Designing a minibinder against a Clostridium nucleoside 2-deoxyribosyltransferase domain-containing protein

One leucine of the target, a nucleoside 2-deoxyribosyltransferase domain-containing protein from Clostridium sp., touched both interface helices of the starting 91-residue minibinder. Around it lay a helical surface bordered by arginine-bearing loops.

Target: MKIKYYGDKIEKSTRAISLCGPTPRNNKVTSWRKEALNILQNINYDGIVYVPELKDETPVFKTKDEQVSWERDCYMNSNVLLFWVPRKFPSMLGLTTNVEFGYWLKSKKCIYGRPDGAYRTHYLDWLYNLEYNKNPINSLEELLKQAVKMSKGEQL

Starting binder: NKKRKLTEDEKIFLDMLEEQLAEIEEFIKEEKKDKKKKKKNSDDREEDYELMKEEFEELLDELKARARKYGNPEFRDFIKRFEKLLRSLLS

This is the structural model for those sequences.
Amino acid sequence: MKIKYYGDKIEKSTRAISLCGPTPRNNKVTSWRKEALNILQNINYDGIVYVPELKDETPVFKTKDEQVSWERDCYMNSNVLLFWVPRKFPSMLGLTTNVEFGYWLKSKKCIYGRPDGAYRTHYLDWLYNLEYNKNPINSLEELLKQAVKMSKGEQL
Amino acid sequence: NKKRKLTEDEKIFLDMLEEQLAEIEEFIKEEKKDKKKKKKNSDDREEDYELMKEEFEELLDELKARARKYGNPEFRDFIKRFEKLLRSLLS
């Protein structure tokens, strides 16, 4: 498995998963992406995984435009966009993630989930069903297993 | 800039953003109501409010960057309305 963080070189690949979703705004909240990487390793994912976070606390972008450009290039070069939305209002709004989901939905390479009880995910659930004829997955582990299958071109 | 017919994707996208704006408006109204009545411990409420203000300002900066990168005029219009709302609530 190749793990790529903010600022890392984006590579052409036939198998790459971007981990899209809310990012903690402070260091008191553990990122769900750490658990996601552990799960991917345990199920022997051997592709690229893009993690749109700093690897350490060292900044790598001078502007938000640079960050958004990196994220867009990352998503263009991924064959699966995994969206995990553990929304909690007001501590984790997830509005940037919602914007990304709405923009990328028509690419047909999104896979979406959120825990049961996630705050106000009704429109995301409905949009996902409308465009993909699927319900959101409510387990991060199951979402990742299906994303790996999708990355290989397997039917879900 | 000439107006063009919105694609189905753009309509779905804008509908989602408008719903999010309505949720934020409702939340901010409740925070102003709680602050005026002082229903919470004043130290906890002050800390919660400042933390949320910082998160909204960062979120607005990220939305602006995405509007420039993604480039459709309806999205930029939404961001302007969202910025105006946040400025009024943070004043």

All structures were modelled, and each mutation's effect on binding was computed rather than measured. Mutations always refer to the binder, and each design was compared with its parent, the best design up to that point.

1. F13Y was predicted to stabilize the complex. On helix 1, F13 had rested against target V99 and G102. Tyrosine kept V99 and reached target Y103, suggesting that a slightly longer aromatic side chain suited this patch, although contacts also shifted elsewhere. This design became the parent.

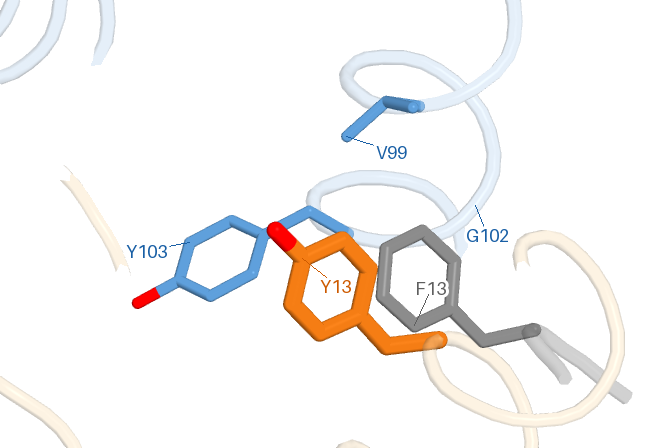
F13Y beside target V99, G102 and Y103, with the old side chain gray, the new one orange and target residues blue. Here and below, any dashes link polar atoms that lie close in one sampled model; only those that persist from model to model count as bonds in the text.

2. D48N+A65F+R66Y, all on helix 2, was predicted to be deleterious. N48 added target F89 to an existing contact with P90, and F65 left target D65 for S69 and R72. Y66 hydrogen-bonded to target W104 but gave up the arginine's salt bridge to target E100. The lost charge pair may have outweighed these gains, but no mutation was isolated here.

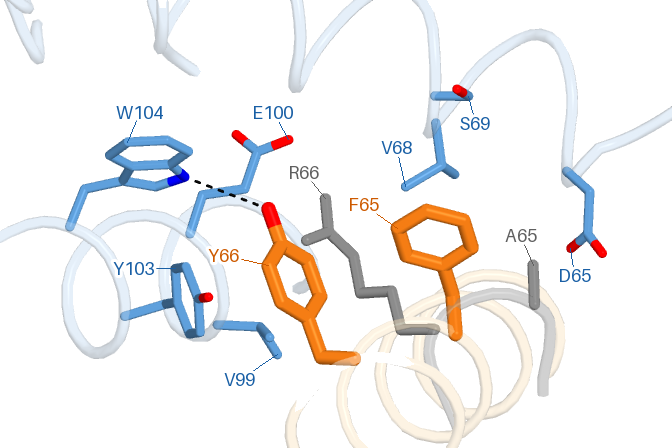
R66Y and A65F near target D65, V68, S69, E100, Y103 and W104.

3. For D9R+E23R+D48G, the prediction was strong destabilization. No reliable bound structure emerged. In the parent, D9 lay against target K106, E23 formed salt bridges with target R87 and R120, and D48 touched target P90. Placing arginines opposite positive residues plausibly caused repulsion, while glycine may have weakened helix 2.

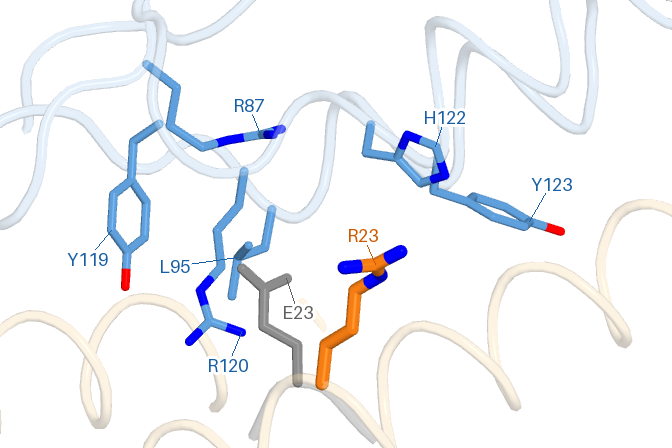
E23R near target R87, Y119, R120 and Y123.

4. F27M+L51Y+E54A was predicted to be strongly beneficial. On helix 2, L51 had touched only target P90, whereas Y51 spread across target R25, N26, P90 and S91 and hydrogen-bonded to N26. A54 settled against target R25, which the glutamate had only grazed. On helix 1, position 27 moved from target F89 to R120. Broader coverage of the loops probably helped, and all three mutations entered the new parent.

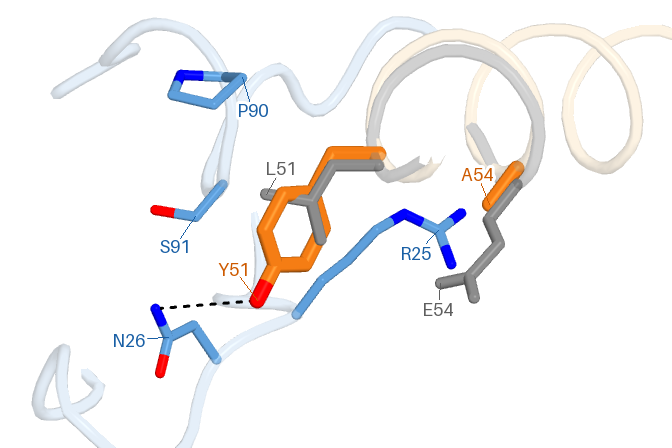
L51Y and E54A beside target R25, N26, P90 and S91.

5. R66Y alone was predicted to destabilize the complex greatly. The arginine had lain against target V99, while the tyrosine met target V68 instead. Farther along helix 2, binder E55 lost a hydrogen bond to the target L95 backbone, and binder E58 its salt bridge to target R25. A rigid ring at position 66 may have disturbed the seating of the helix.

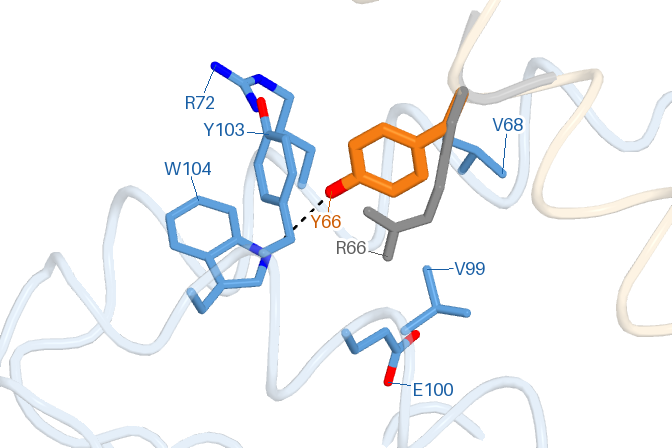
R66Y among target V68, V99, E100, Y103 and W104.

6. A strongly deleterious effect was predicted for I12W+Y13S+F56L. The complex could not be modelled with confidence. In the parent, I12 fitted among target K106, L127 and E131, Y13 covered target V99, G102 and Y103, and F56 touched target L95. Tryptophan may have crowded its site, while serine and leucine offered less surface than the rings they replaced.

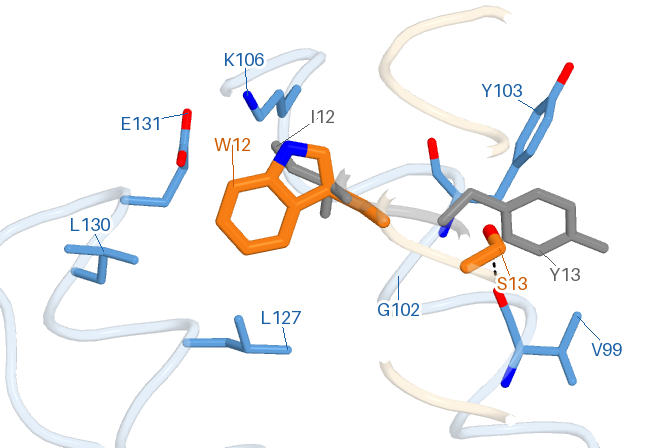
I12W and Y13S near target V99, G102, Y103, K106, L127 and E131.

7. Y13G+L63H+Y70W was predicted to destabilize the complex severely. Its binding mode was uncertain. Glycine removed the ring at position 13, and histidine put a polar group where L63 had met target V99. Tryptophan removed the hydroxyl of Y70, a residue that had hydrogen-bonded to the target V68 backbone and touched target R72 and Y103. Any of these changes could have been responsible.

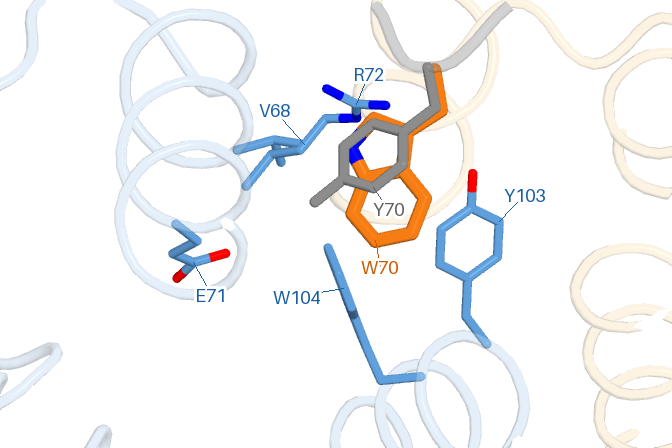
Y70W near target V68, R72 and Y103.

8. The single mutation E23V was predicted to be highly deleterious. E23, on helix 1, had formed a salt bridge with target R120, and the variant gave no dependable placement. Valine cannot pair with arginine and favors helices less than glutamate. Together with design 3, this suggested a need for negative charge here.

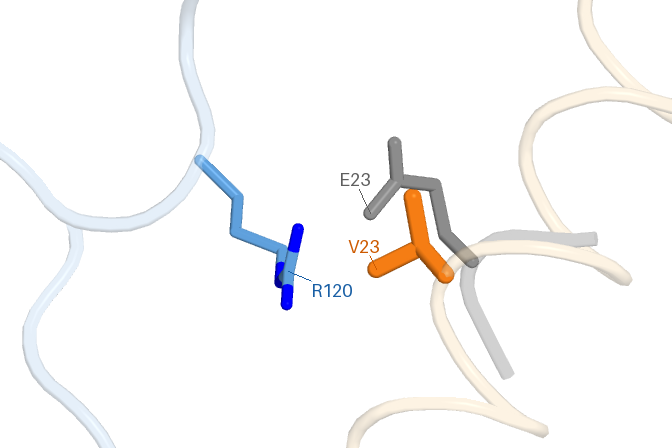
E23V beside target R120.

9. With M27Y, the complex was predicted to be far less stable. Methionine had lain along target R120, but tyrosine turned to target F89, as the original phenylalanine had. The salt bridge between binder E23 and target R120 also disappeared. A flexible side chain seemed to fit this loop region better than a ring.

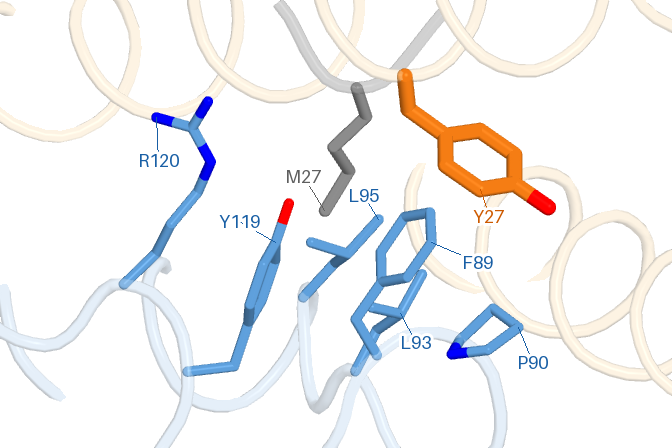
M27Y among target F89, P90, L95, Y119 and R120.

10. Y51T+F56A+K69W was predicted to destabilize the complex. T51 kept target R25 and P90 but lost N26 and S91, and A56 scarcely reached target L95. W69 left target D65 and reached Y103. Binder E55 also lost its hydrogen bonds to the backbone of target G94 and L95. Thinner packing in the middle of helix 2 probably cost more than the tryptophan supplied.

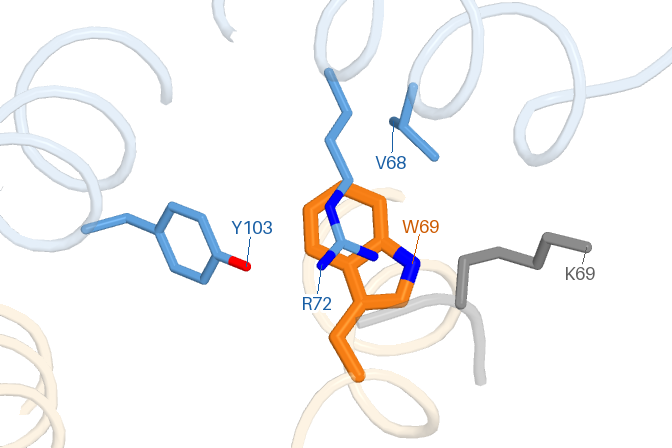
K69W near target V68, R72 and Y103, with the old binder laid onto the new pose.

11. E55Y was predicted to be severely deleterious. No credible bound arrangement was found. E55 had formed a salt bridge with target R25, touched target L93 and hydrogen-bonded to the backbone of target G94 and L95. A carboxylate can pair with arginine while accepting bonds from backbone amides, a double role that a bulky, neutral tyrosine presumably could not fill.

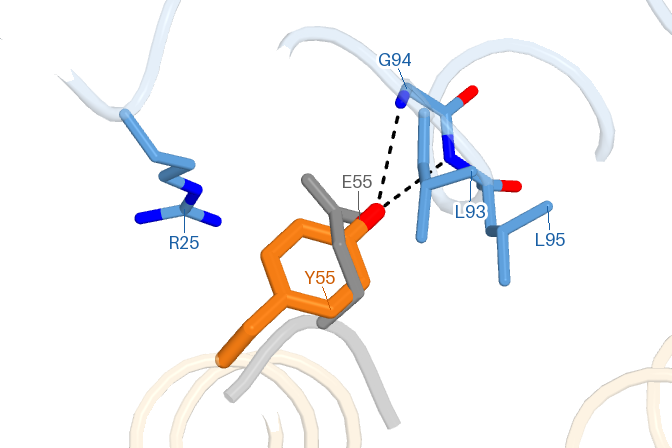
E55Y beside target R25, L93, G94 and L95.

12. Strong destabilization was predicted for M16Y+E30W+Y70D. Y16 retained much of the methionine's site, trading target L124 for L127 and adding a hydrogen bond to the target N98 backbone. E30 had bonded to target Y119 and R120, and Y70 had covered target V68, R72 and Y103, but neither replacement kept a lasting contact. Releasing both ends of the interface was a likely cause.

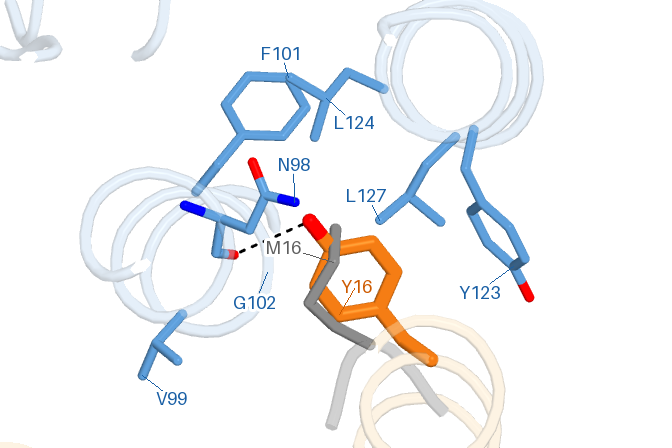
M16Y among target N98, G102, Y123, L124 and L127.

13. Q20T+R45V+L59V was predicted to be beneficial. T20 kept the hydrogen bond to target N98 but let go of target L95, while V59 kept L95 and let go of target T96. Position 45 had no persistent target contact before or after. Binder E55 gained packing against target G94 and L95, and binder M27 reached target Y119. Shorter side chains may have allowed a closer fit, though the mutated residues' own contacts did not explain the gain. This design became the parent.

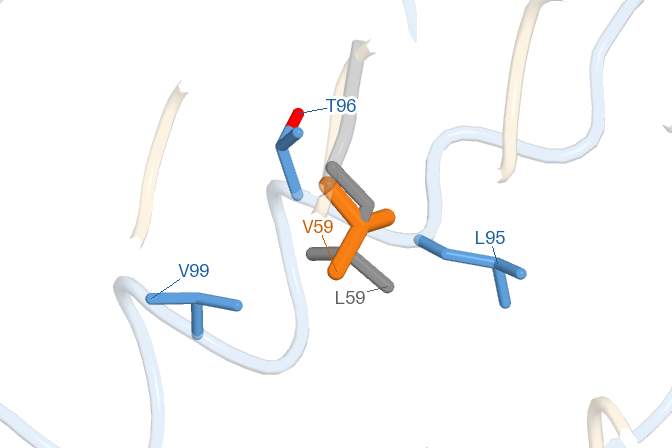
L59V beside target L95, T96 and V99.

14. E19F+T20H+E58Y was predicted to destabilize the complex greatly. The binder could not be placed reliably. In the parent, E19 lay against target Y123, T20 hydrogen-bonded to target N98, and E58 formed salt bridges with target R25 and K64. Three rings replaced these polar residues, so both crowding and lost charge pairing were plausible causes.

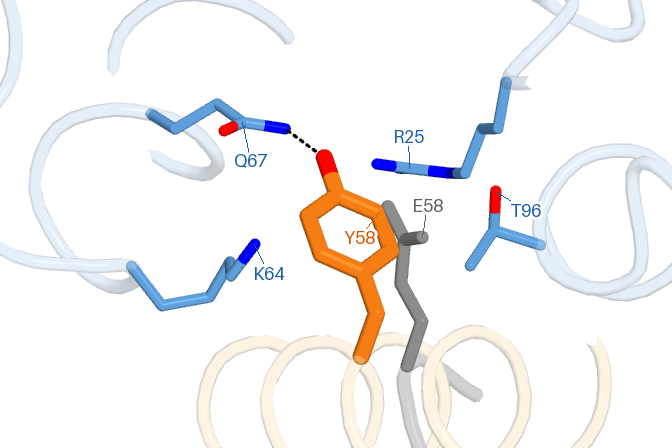
E58Y near target R25, K64, Q67 and T96.

15. Y51L+E58R+L63H, on helix 2, was predicted to be strongly deleterious. L51 retained only target P90, losing R25 and S91. R58 replaced the salt bridges to target R25 and K64 with a positive charge close to R25. H63 kept target V99 and hydrogen-bonded to target T96, which apparently did not offset the repulsion and reduced loop coverage.

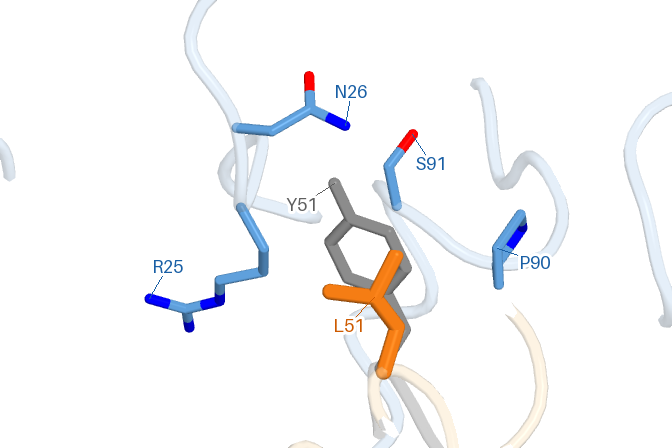
Y51L beside target R25, N26, P90 and S91.

16. I12V+E23D+I28A, on helix 1, was predicted to be essentially neutral. V12 kept target K106 and L127, exchanging E131 for L105. D23 formed a salt bridge with target R120, consistent with charge mattering more than length at this position. Neither residue at position 28 held a target contact. The parent was retained.

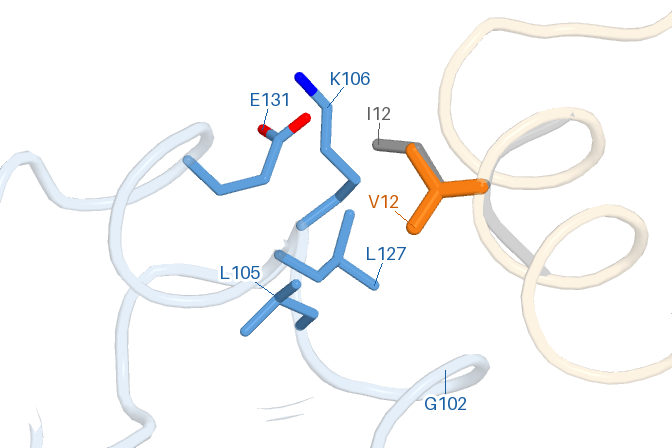
I12V among target G102, L105, K106, L127 and E131.

The best design overall was design 13, which carried F13Y+Q20T+F27M+R45V+L51Y+E54A+L59V. Its interface was modelled with confidence, and it was predicted to form a far more stable complex than the starting binder.

Final binder: NKKRKLTEDEKIYLDMLEETLAEIEEMIKEEKKDKKKKKKNSDDVEEDYEYMKAEFEEVLDELKARARKYGNPEFRDFIKRFEKLLRSLLS

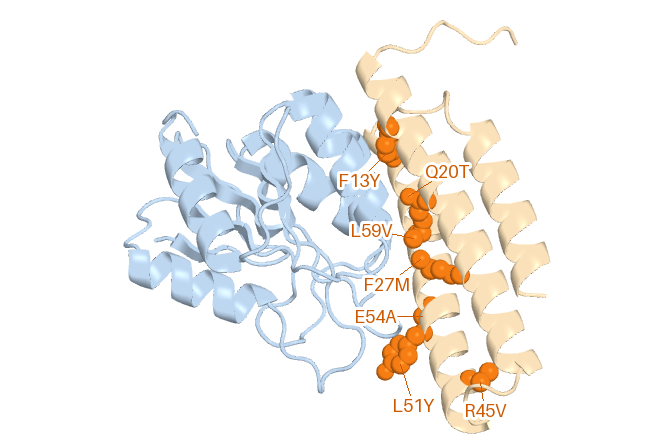
The final complex, with the target pale blue, the binder pale orange and side chains that differ from the start as orange spheres.

The predictions favored a largely nonpolar center flanked by acidic residues. Binder I24, M27, F56 and V59 surrounded target L95, while binder Y13, L17 and L63 covered target V99. Single mutations supported tyrosine over phenylalanine at binder position 13, methionine over tyrosine at 27, and arginine over tyrosine at 66. They also supported an acid at 23, facing target R120, and glutamate at 55, engaging target R25 and the backbone near L95.

Evidence from combined mutations was less direct. It favored tyrosine at binder positions 51 and 70, acids at 30 and 58, a small polar residue at 20 and a modest aliphatic one at 12. The changes to avoid, by these predictions, were positive charges facing the target's arginines, loss of the rings at 13, 51, 56 and 70, and bulky aromatics in place of salt-bridging residues.